Engineer: Which surface of the target does the binder cover?

Analyst: A patch of strands and flanking loops on a cupin domain-containing protein from Eubacteriales. All structures and binding effects here are computed, not measured, and may be mistaken.

Engineer: The binder is an antibody Fv, numbered sequentially along each chain.

Target: MNCEKCAEQRDYGMNPYVVNAEQCTIQNRNYRRAVWTGCYLQMTVMSISACEETGPEFHKDMDQYIRVEQGNAIVKVGRRRKCMDLQESMCRGDAVFVPSGNWHNIINIGKIPLKLSVIYAPPHYRKGTVNQTKTDDLHR

Starting design: VH: QVQLQESGPGLVKPSETLSLTCAVSGYSDPSHIVFGWIRQPPGKGLEWIGSIFYSGEAKYNPSLKSRVTISVDTSKNQFSLKLSSVTAADTAVYYCAGLDLLDTAKENWGQGTLVTVSS VL: QSVLTQPPSVSAAPGQKVTISCSGSSSNIGSKDVSWYQQLPGTAPKKLIYDDELRASGIPDRFSGSKSGTSATLGITGLQTGDEADYYCGTWDKKRGFVFGGGTKLEIK

The two are predicted to dock like this:
């Protein structure tokens, strides 16, 4: 049974949408791309180059769900930027929940691009966001 | 406990390749460790040469990048340094080190090995 | 010279305190986390401080780190004769990779 194809370069938010989330995430070549943006949640997909990281990030008003679809990572989460108490490795199929008010960082420790699917609740990025590089993502 | 030990020739002729190995033991999961090479010319300060993830991906000091290769052999728990076209300026004590990405409070260094570049 | 500037030496008496400065730029200290290293005579360096202010494993609380703007400071209180060593700051630089300061020799009189 073949899985449904991933829609190219579109944010289908506000509409019902069936997607192969794994394939959509693995095929993404942008640092971040919004796949579906609704009123209450948003799915983005990310690609982090080998030996690169997101850097410490903080969101006071939203929760995140982050799932590894390809590659190997170290994730760090905590209430203080300088002392993130949770530090764990992640591989394909692993997910981390980052509650609001926590710092987090994700480091690609593999030799291939790290492919992540990320759910924000509520939405964080503008609908249809495409950030080709990490620098683009920092400026939004 | 964690141990890192440098080994290799202590004397290298000019224009040849300096080749060192760091034997690593005591890490329960080395896939979380970033390994590095650092050197110190006698009486001088520290210089970072490069670092390598267990995966084999490396970062290099841009001033040395054209001459440097760092690699890892996961079957032997060893990582290596090759520095080509050496001159007397490459005479230094060479250290290997490991940083645990799951516990950045821990960083382990080898004892260092002196490499002299001389005819 | 070194991208990160440290005084060549500092001195103090046992039991006193000392600070060692490390001056950089926006491309390194101003945007990246600073580490500090101790190198006792004839030995390999040992990390004292990471992430600007956090002590490495096993380092007593008389060692402290701080950062302001593009400058970082290592503080050592309750000086002991065993603290006589060279001290280096280190950090990532946006263009140069990892860089160390030139080192500061601490002399205990």
């Amino acid at each position: 049974m073949n899985c449904e194809k991933c829609a190219e370069q579109r944010d289908y938010g506000m509409n019902p949408y069936v997607v192969n989330a794994e394939q959509c995430t693995i095929q993404n070549r942008n640092y971040r791309r919004a796949v579906w943006t609704g009123c209450y949640l948003q799915m983005t997909v990310m690609s982090i180059s080998a030996c690169e990281e997101t850097g410490p990030e903080f969101h006071k008003d939203m929760d995140q769900y982050i799932r590894v679809e390809q590659g190997n990572a170290i994730v760090k989460v905590g209430r203080r930027r300088k002392c993130m108490d949770l530090q764990e490795s992640m591989c394909r199929g692993d997910a981390v929940f980052v509650p609001s008010g926590n710092w987090h960082n994700i480091i690609n420790i593999g030799k291939i691009p790290l492919k992540l699917s990320v759910i924000y609740a509520p939405p964080h990025y503008r609908k249809g966001t495409v950030n080709q590089t990490k620098t683009d993502d920092l400026h939004r | 406990q964690v141990q890192l030990q440098e080994s290799g020739p202590g004397l290298v002729k000019p224009s040849e390749t300096l080749s060192l190995t760091c034997a690593v033991s005591g890490y329960s999961d080395p896939s979380h460790i970033v390994f590095g090479w650092i050197r110190q010319p006698p009486g001088k300060g520290l210089e970072w040469i490069g670092s390598i993830f267990y995966s084999g991906e490396a970062k290099y000091n841009p001033s040395l990048k054209s001459r440097v290769t760092i690699s890892v052999d996961t079957s032997k728990n060893q990582f290596s340094l090759k520095l080509s076209s050496v001159t007397a300026a490459d005479t230094a004590v060479y250290y290997c080190a490991g940083l645990d990405l799951l516990d950045t409070a821990k960083e382990n260094w080898g004892q260092g090995t002196l490499v002299t570049v001389s005819s | 010279q070194s991208v990160l500037t440290q005084p060549p030496s500092v001195s103090a008496a046992p039991g006193q305190k000392v600070t060692i400065s490390c001056s950089g730029s926006s491309s390194n200290i101003g945007s990246k986390d600073v580490s500090w290293y101790q190198q006792l005579p004839g030995t390999a360096p040992k990390k004292l401080i990471y992430d600007d202010e956090l002590r490495a494993s096993g380092i007593p609380d008389r060692f402290s780190g701080s950062k302001s703007g593009t400058s970082a400071t290592l503080g050592i209180t309750g000086l002991q004769t065993g603290d006589e060593a060279d001290y280096y700051c280190g950090t990532w630089d946006k263009k140069r990779g990892f860089v160390f300061g030139g080192g500061t020799k601490l002399e205990i009189k």

The start is our first reference. Does heavy-chain K59F/L102S show enhanced affinity over it?

Analyst: No, predicted affinity is diminished. Neither design settles into a reliable pose, so contacts cannot explain this or separate the edits.

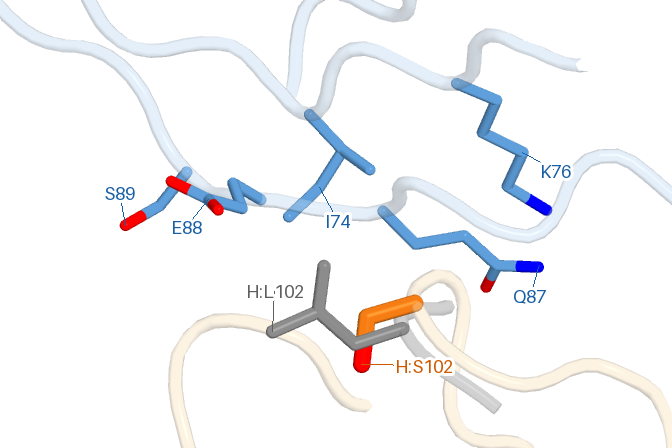
Heavy-chain L102S near target Ile74, Gln87 and Glu88, with the old side chain gray, the new one orange and target residues blue. These views use one predicted model apiece and draw its polar contacts as dashes; the text follows the consensus of the predictions, so the two can differ.

Engineer: Consider heavy-chain E57A in CDR-H2, where Glu57 has no dependable contacts to go on. Does it raise, lower or preserve binding?

Analyst: It raises predicted binding and joins the reference. Ala57 rests against target Lys111. A small, neutral side chain probably fits better here.

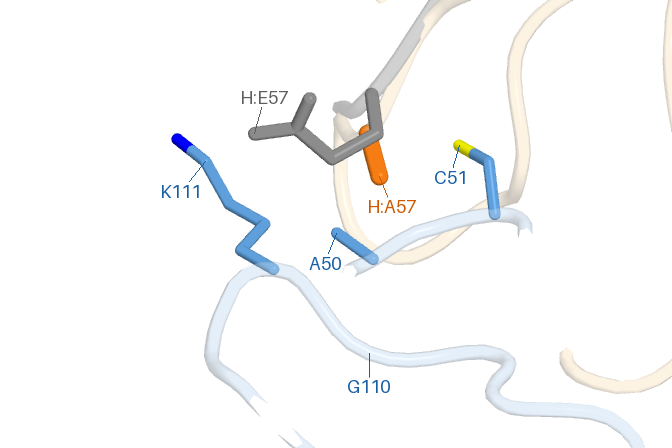
Heavy-chain E57A near target Cys51 and Lys111.

Engineer: Heavy-chain Ala58 grazes target Cys51. Could A58Y weaken the interaction?

Analyst: Unlikely; predicted binding stays similar. Tyrosine also just grazes Cys51, so its ring apparently adds little. Ala58 stays.

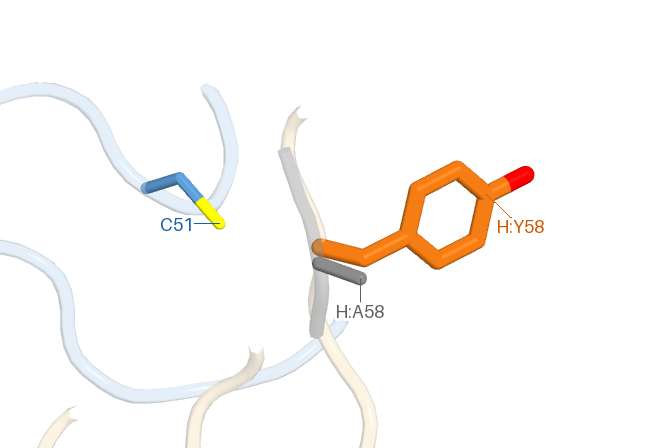
Heavy-chain A58Y beside target Cys51.

Engineer: Heavy-chain Ser55 hydrogen-bonds to the backbone of target Ile109 and lies against Gly110. Does S55W enhance affinity?

Analyst: No, it is predicted to diminish it. Tryptophan only skims target Ile109, Gly110 and Lys111, and both the hydrogen bond and heavy-chain Ala57's packing disappear. Its bulk probably prevents a close approach to this loop.

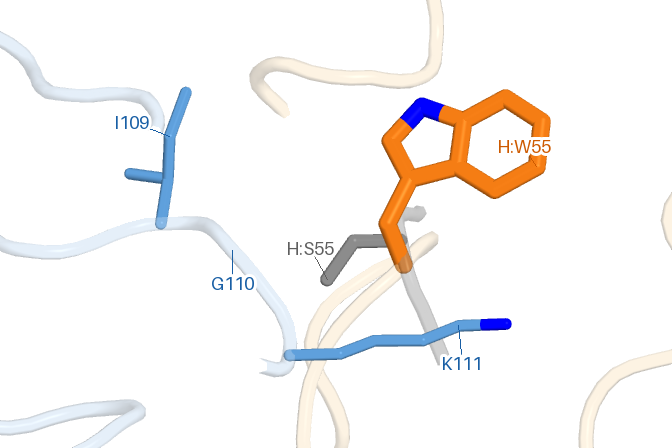
Heavy-chain S55W beside target Ile109, Gly110 and Lys111.

Engineer: Consider heavy-chain T104I with light-chain D51Y. Thr104 brushes target Lys76, and Asp51 makes a backbone hydrogen bond to target Lys82. What happens to binding?

Analyst: Predicted binding rises, and both edits enter the reference. Ile104 still only brushes Lys76. Tyr51 keeps the hydrogen bond and adds packing on Lys82, whose salt bridge shifts from light-chain Asp33 to light-chain Glu53. The ring may suit lysine's long hydrocarbon stem, but this trial cannot apportion credit.

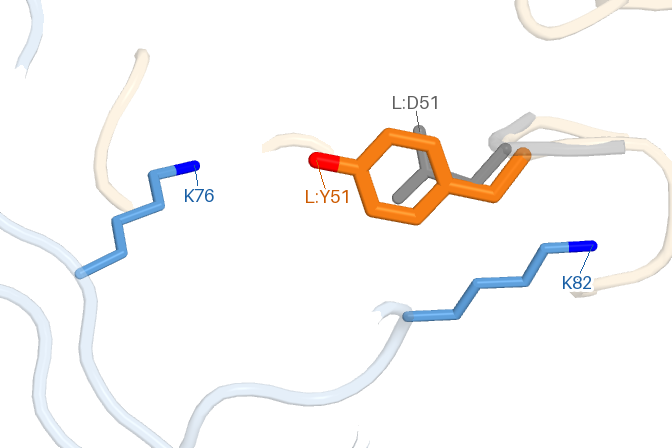
Light-chain D51Y with target Lys76 and Lys82.

Engineer: In CDR-H3, heavy-chain Leu101 packs against target Ile74 and forms a backbone hydrogen bond with Lys76. Could L101W weaken the interaction?

Analyst: Yes, it likely weakens it greatly. Yet tryptophan keeps both contacts and reaches target Ile107, while light-chain Asp52 gains packing on target Lys82. The contacts don't explain the drop; perhaps the ring is too large to sit comfortably.

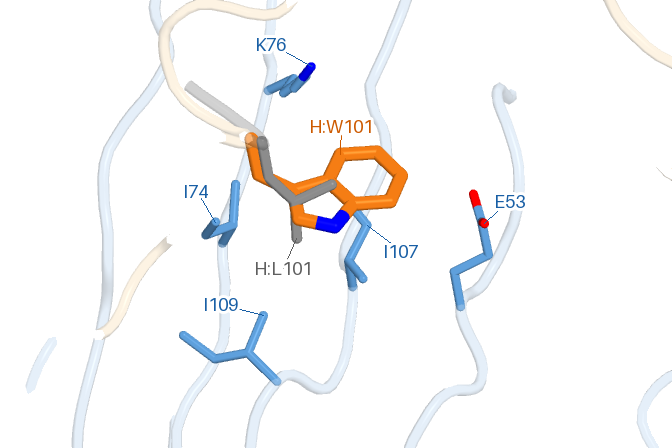
Heavy-chain L101W among target Ile74, Lys76, Ile107 and Ile109.

Engineer: Light-chain Lys94, in CDR-L3, has no lasting target contact. Does K94S enhance affinity?

Analyst: No, predicted affinity is comparable. Serine makes no lasting contact either, and the reference keeps lysine.

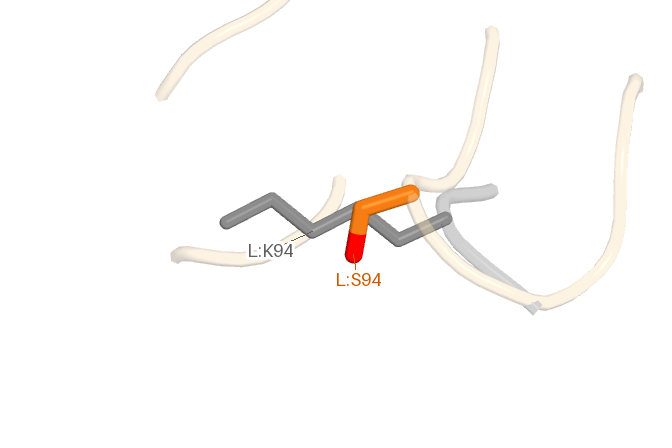
Light-chain K94S, with no target residue close enough to draw.

Engineer: Consider heavy-chain S31K in CDR-H1, where serine just brushes target Ile109. Does binding change?

Analyst: It is predicted to hold steady. Lysine is equally marginal, apparently finding no partner for its charge. Ser31 stays.

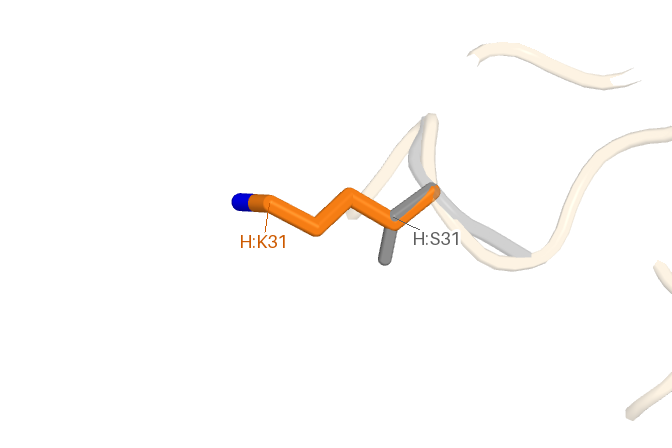
Heavy-chain S31K, with no target residue close enough to draw.

Engineer: Light-chain Tyr51 has packing and a backbone hydrogen bond with target Lys82. Could the reversion Y51D weaken the interaction?

Analyst: Yes, it likely does. The hydrogen bond survives, but the packing goes and the salt bridge returns from light-chain Glu53 to Asp33. With heavy-chain Ile104 unchanged, this isolates a benefit of tyrosine, plausibly its ring lying along the lysine. Tyr51 stays.

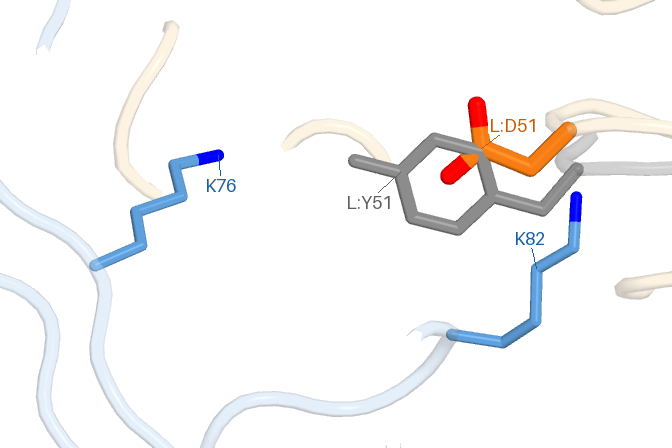
Light-chain Y51D with target Lys76 and Lys82.

Engineer: Heavy-chain Pro30 makes no consistent target contact. Does P30L enhance affinity?

Analyst: No, the prediction is comparable. Leucine also finds nothing to hold, so proline remains.

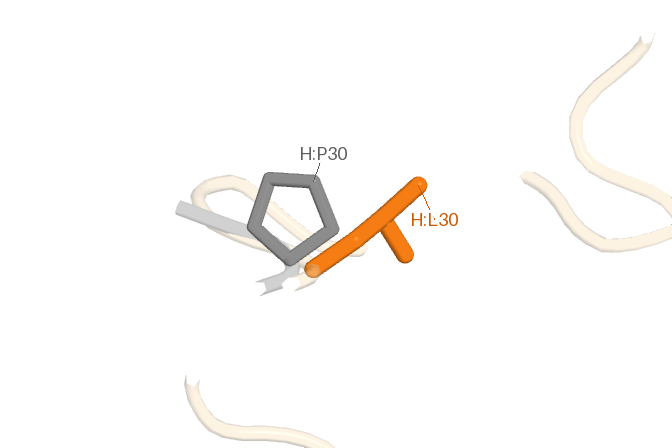
Heavy-chain P30L, with no target residue close enough to draw.

Engineer: Consider heavy-chain L102F, where leucine rests on target Ile74 and Gln87. Does it raise, lower or preserve binding?

Analyst: It raises predicted binding and joins the reference. Phenylalanine keeps both contacts and extends to target Glu88, although heavy-chain Lys59 loses a hydrogen bond to the backbone of target Cys51. The broad, flat ring probably covers the strands better.

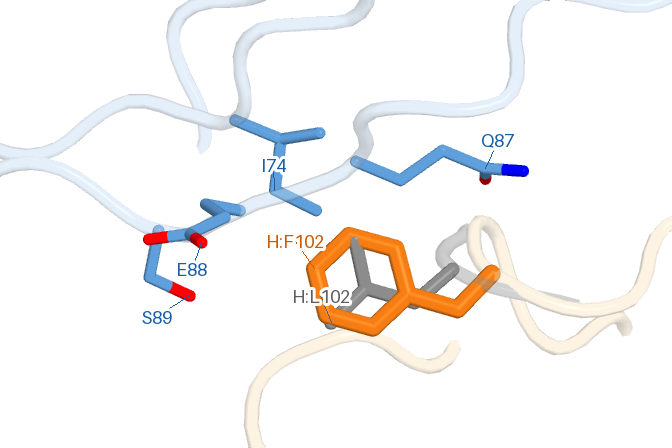
Heavy-chain L102F against target Ile74, Gln87 and Glu88.

Engineer: Heavy-chain Lys59 forms a salt bridge with target Glu52, and Phe102 covers target Ile74, Gln87 and Glu88. Could K59N/F102Y weaken the interaction?

Analyst: Yes, predicted binding falls sharply. Asn59 packs on target Cys51 but loses the salt bridge. Tyr102 keeps its packing and adds hydrogen bonds with target Gln87 and Ser89. The lost charge pair may be costly, though either edit could be responsible.

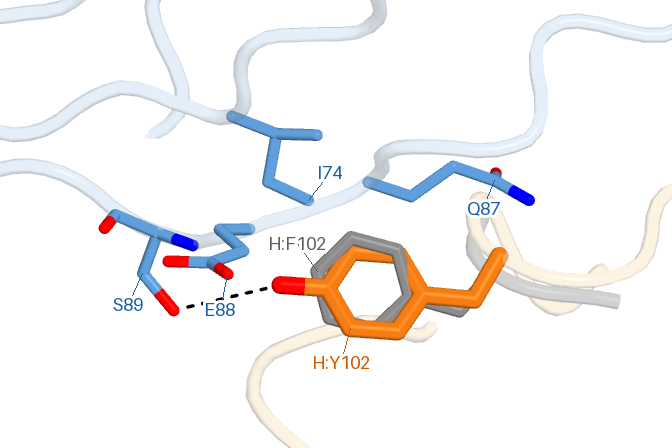
Heavy-chain F102Y with target Ile74, Gln87, Glu88 and Ser89.

Engineer: Heavy-chain Asp29 has no stable target contact, while His32 leans on target Ile74. Does D29N/H32T enhance affinity?

Analyst: No, predicted affinity is comparable, and the reference stands. Asn29 remains unengaged, Thr32 still meets Ile74, and heavy-chain Lys59 regains its hydrogen bond to target Cys51 without evident benefit.

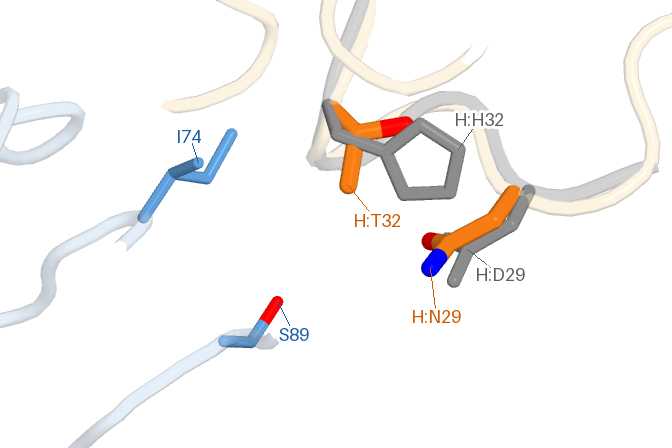
Heavy-chain H32T and D29N, with target Ile74 and Ser89.

Engineer: Consider heavy-chain H32T alone, replacing the histidine on target Ile74. What does binding do?

Analyst: It is predicted to stay level. Threonine packs there too, suggesting that the ring is dispensable. The reference keeps His32.

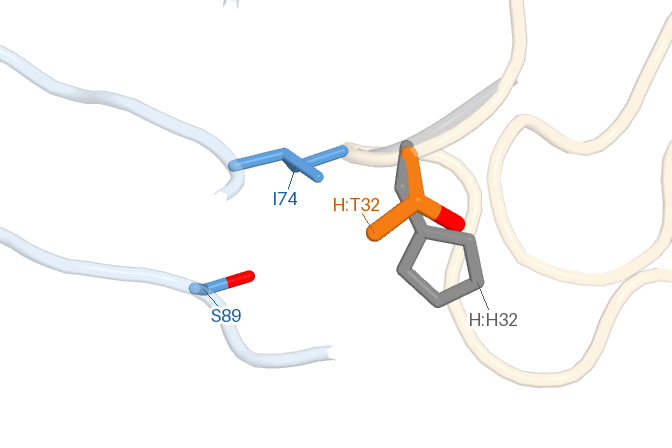
Heavy-chain H32T near target Ile74 and Ser89.

Engineer: Heavy-chain Ala57 sits against target Lys111. Could the reversion A57E weaken the interaction?

Analyst: Yes, a large loss is predicted. Glutamate leaves Lys111 for target Ala50 and Cys51, and contacts gained elsewhere with target Cys51, Lys82 and Ser89 don't compensate. Its charge may be unwelcome on a loop that also carries target Glu52. Ala57 stays.

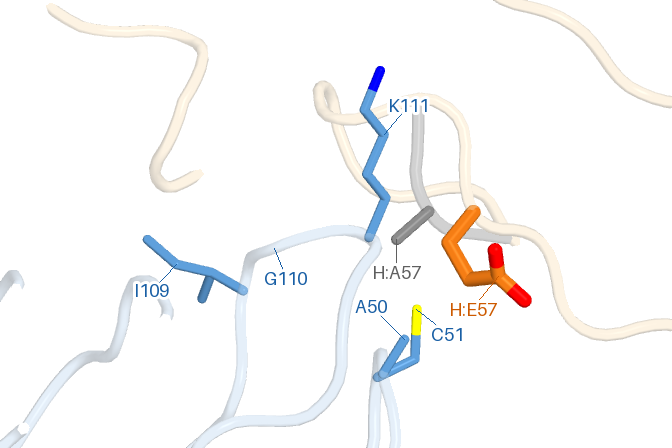
Heavy-chain A57E among target Ala50, Cys51 and Lys111.

Engineer: Heavy-chain Phe102 lies across target Ile74, Gln87 and Glu88. Does F102Y alone enhance affinity?

Analyst: No, predicted affinity is diminished. Tyrosine retains the packing and adds hydrogen bonds with target Gln87 and Ser89, so the contacts offer no clear cause. Stripping water from its hydroxyl may cost more than those bonds repay. The drop is smaller than with K59N included, suggesting that heavy-chain Lys59 matters too.

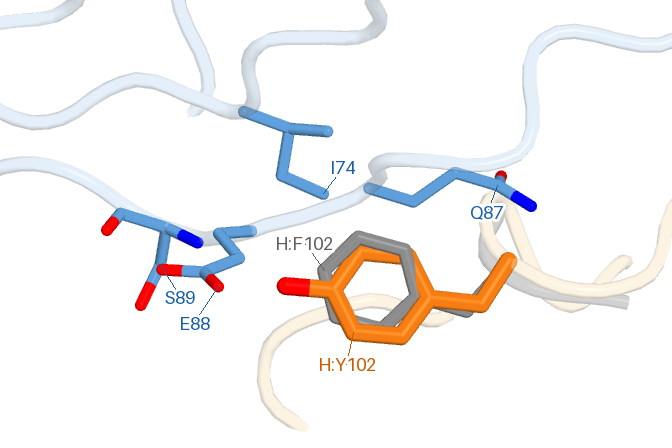
Heavy-chain F102Y with target Ile74, Gln87, Glu88 and Ser89.

Engineer: Consider heavy-chain H32T/D103N. His32 touches target Ile74, and Asp103 has no persistent target contact. Is binding raised, lowered or preserved?

Analyst: Preserved, by prediction, so the reference stands. Thr32 keeps the contact, Asn103 makes none, and light-chain Leu54 gains packing on target Lys82. The charge at 103 seems to matter little.

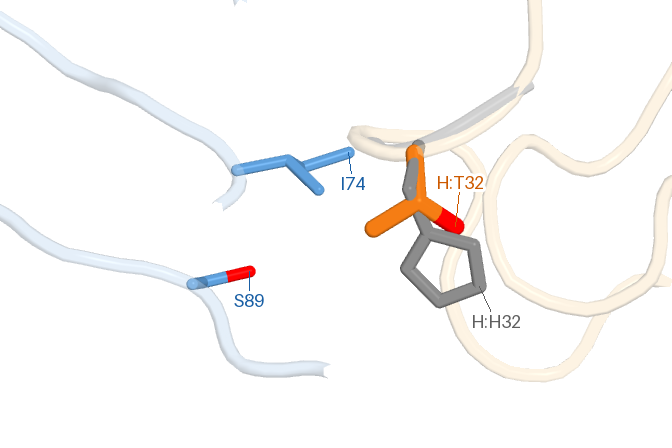
Heavy-chain H32T near target Ile74 and Ser89.

Engineer: Which design is best overall?

Analyst: The one with heavy-chain E57A/L102F/T104I and light-chain D51Y. It has a confidently modelled interface and is predicted to bind far better than the start.

Final design: VH: QVQLQESGPGLVKPSETLSLTCAVSGYSDPSHIVFGWIRQPPGKGLEWIGSIFYSGAAKYNPSLKSRVTISVDTSKNQFSLKLSSVTAADTAVYYCAGLDLFDIAKENWGQGTLVTVSS VL: QSVLTQPPSVSAAPGQKVTISCSGSSSNIGSKDVSWYQQLPGTAPKKLIYYDELRASGIPDRFSGSKSGTSATLGITGLQTGDEADYYCGTWDKKRGFVFGGGTKLEIK

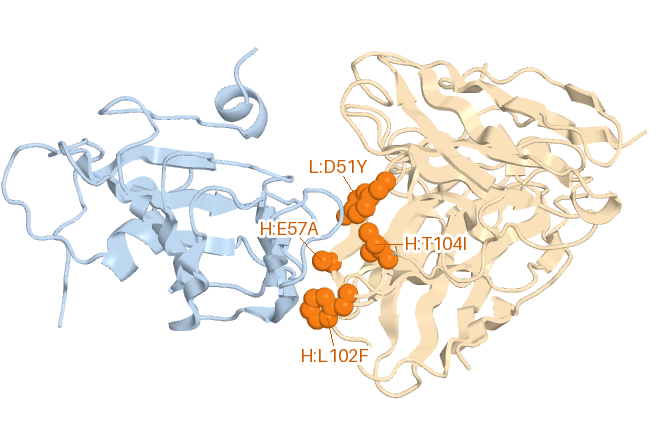
The final complex, with the target pale blue, the binder pale orange and side chains that differ from the start as orange spheres.

Engineer: What does this target want from a binder?

Analyst: Around target Ile74, the predictions favor nonpolar packing from heavy-chain Leu101 and Phe102, with histidine or threonine at 32. On the neighboring loops they favor a small heavy-chain Ser55 bonding to the backbone of target Ile109, a neutral Ala57 against target Lys111, and probably a positive Lys59 facing target Glu52. Heavy-chain Phe53, never varied, packs on target Cys51 and Ile109.

In the light chain they favor an aromatic Tyr51 along target Lys82. Light-chain Asp52 and Glu53 form salt bridges with that lysine, as Asp33 does with target Arg81. Heavy-chain Ile104 has no separately shown benefit.

The predictions argue against tryptophan at heavy-chain 55 or 101, glutamate at heavy-chain 57, tyrosine at heavy-chain 102 and aspartate at light-chain 51. Extra bulk or hydrogen bonds do not by themselves improve predicted binding, and edits at positions with little or no target contact generally leave it similar.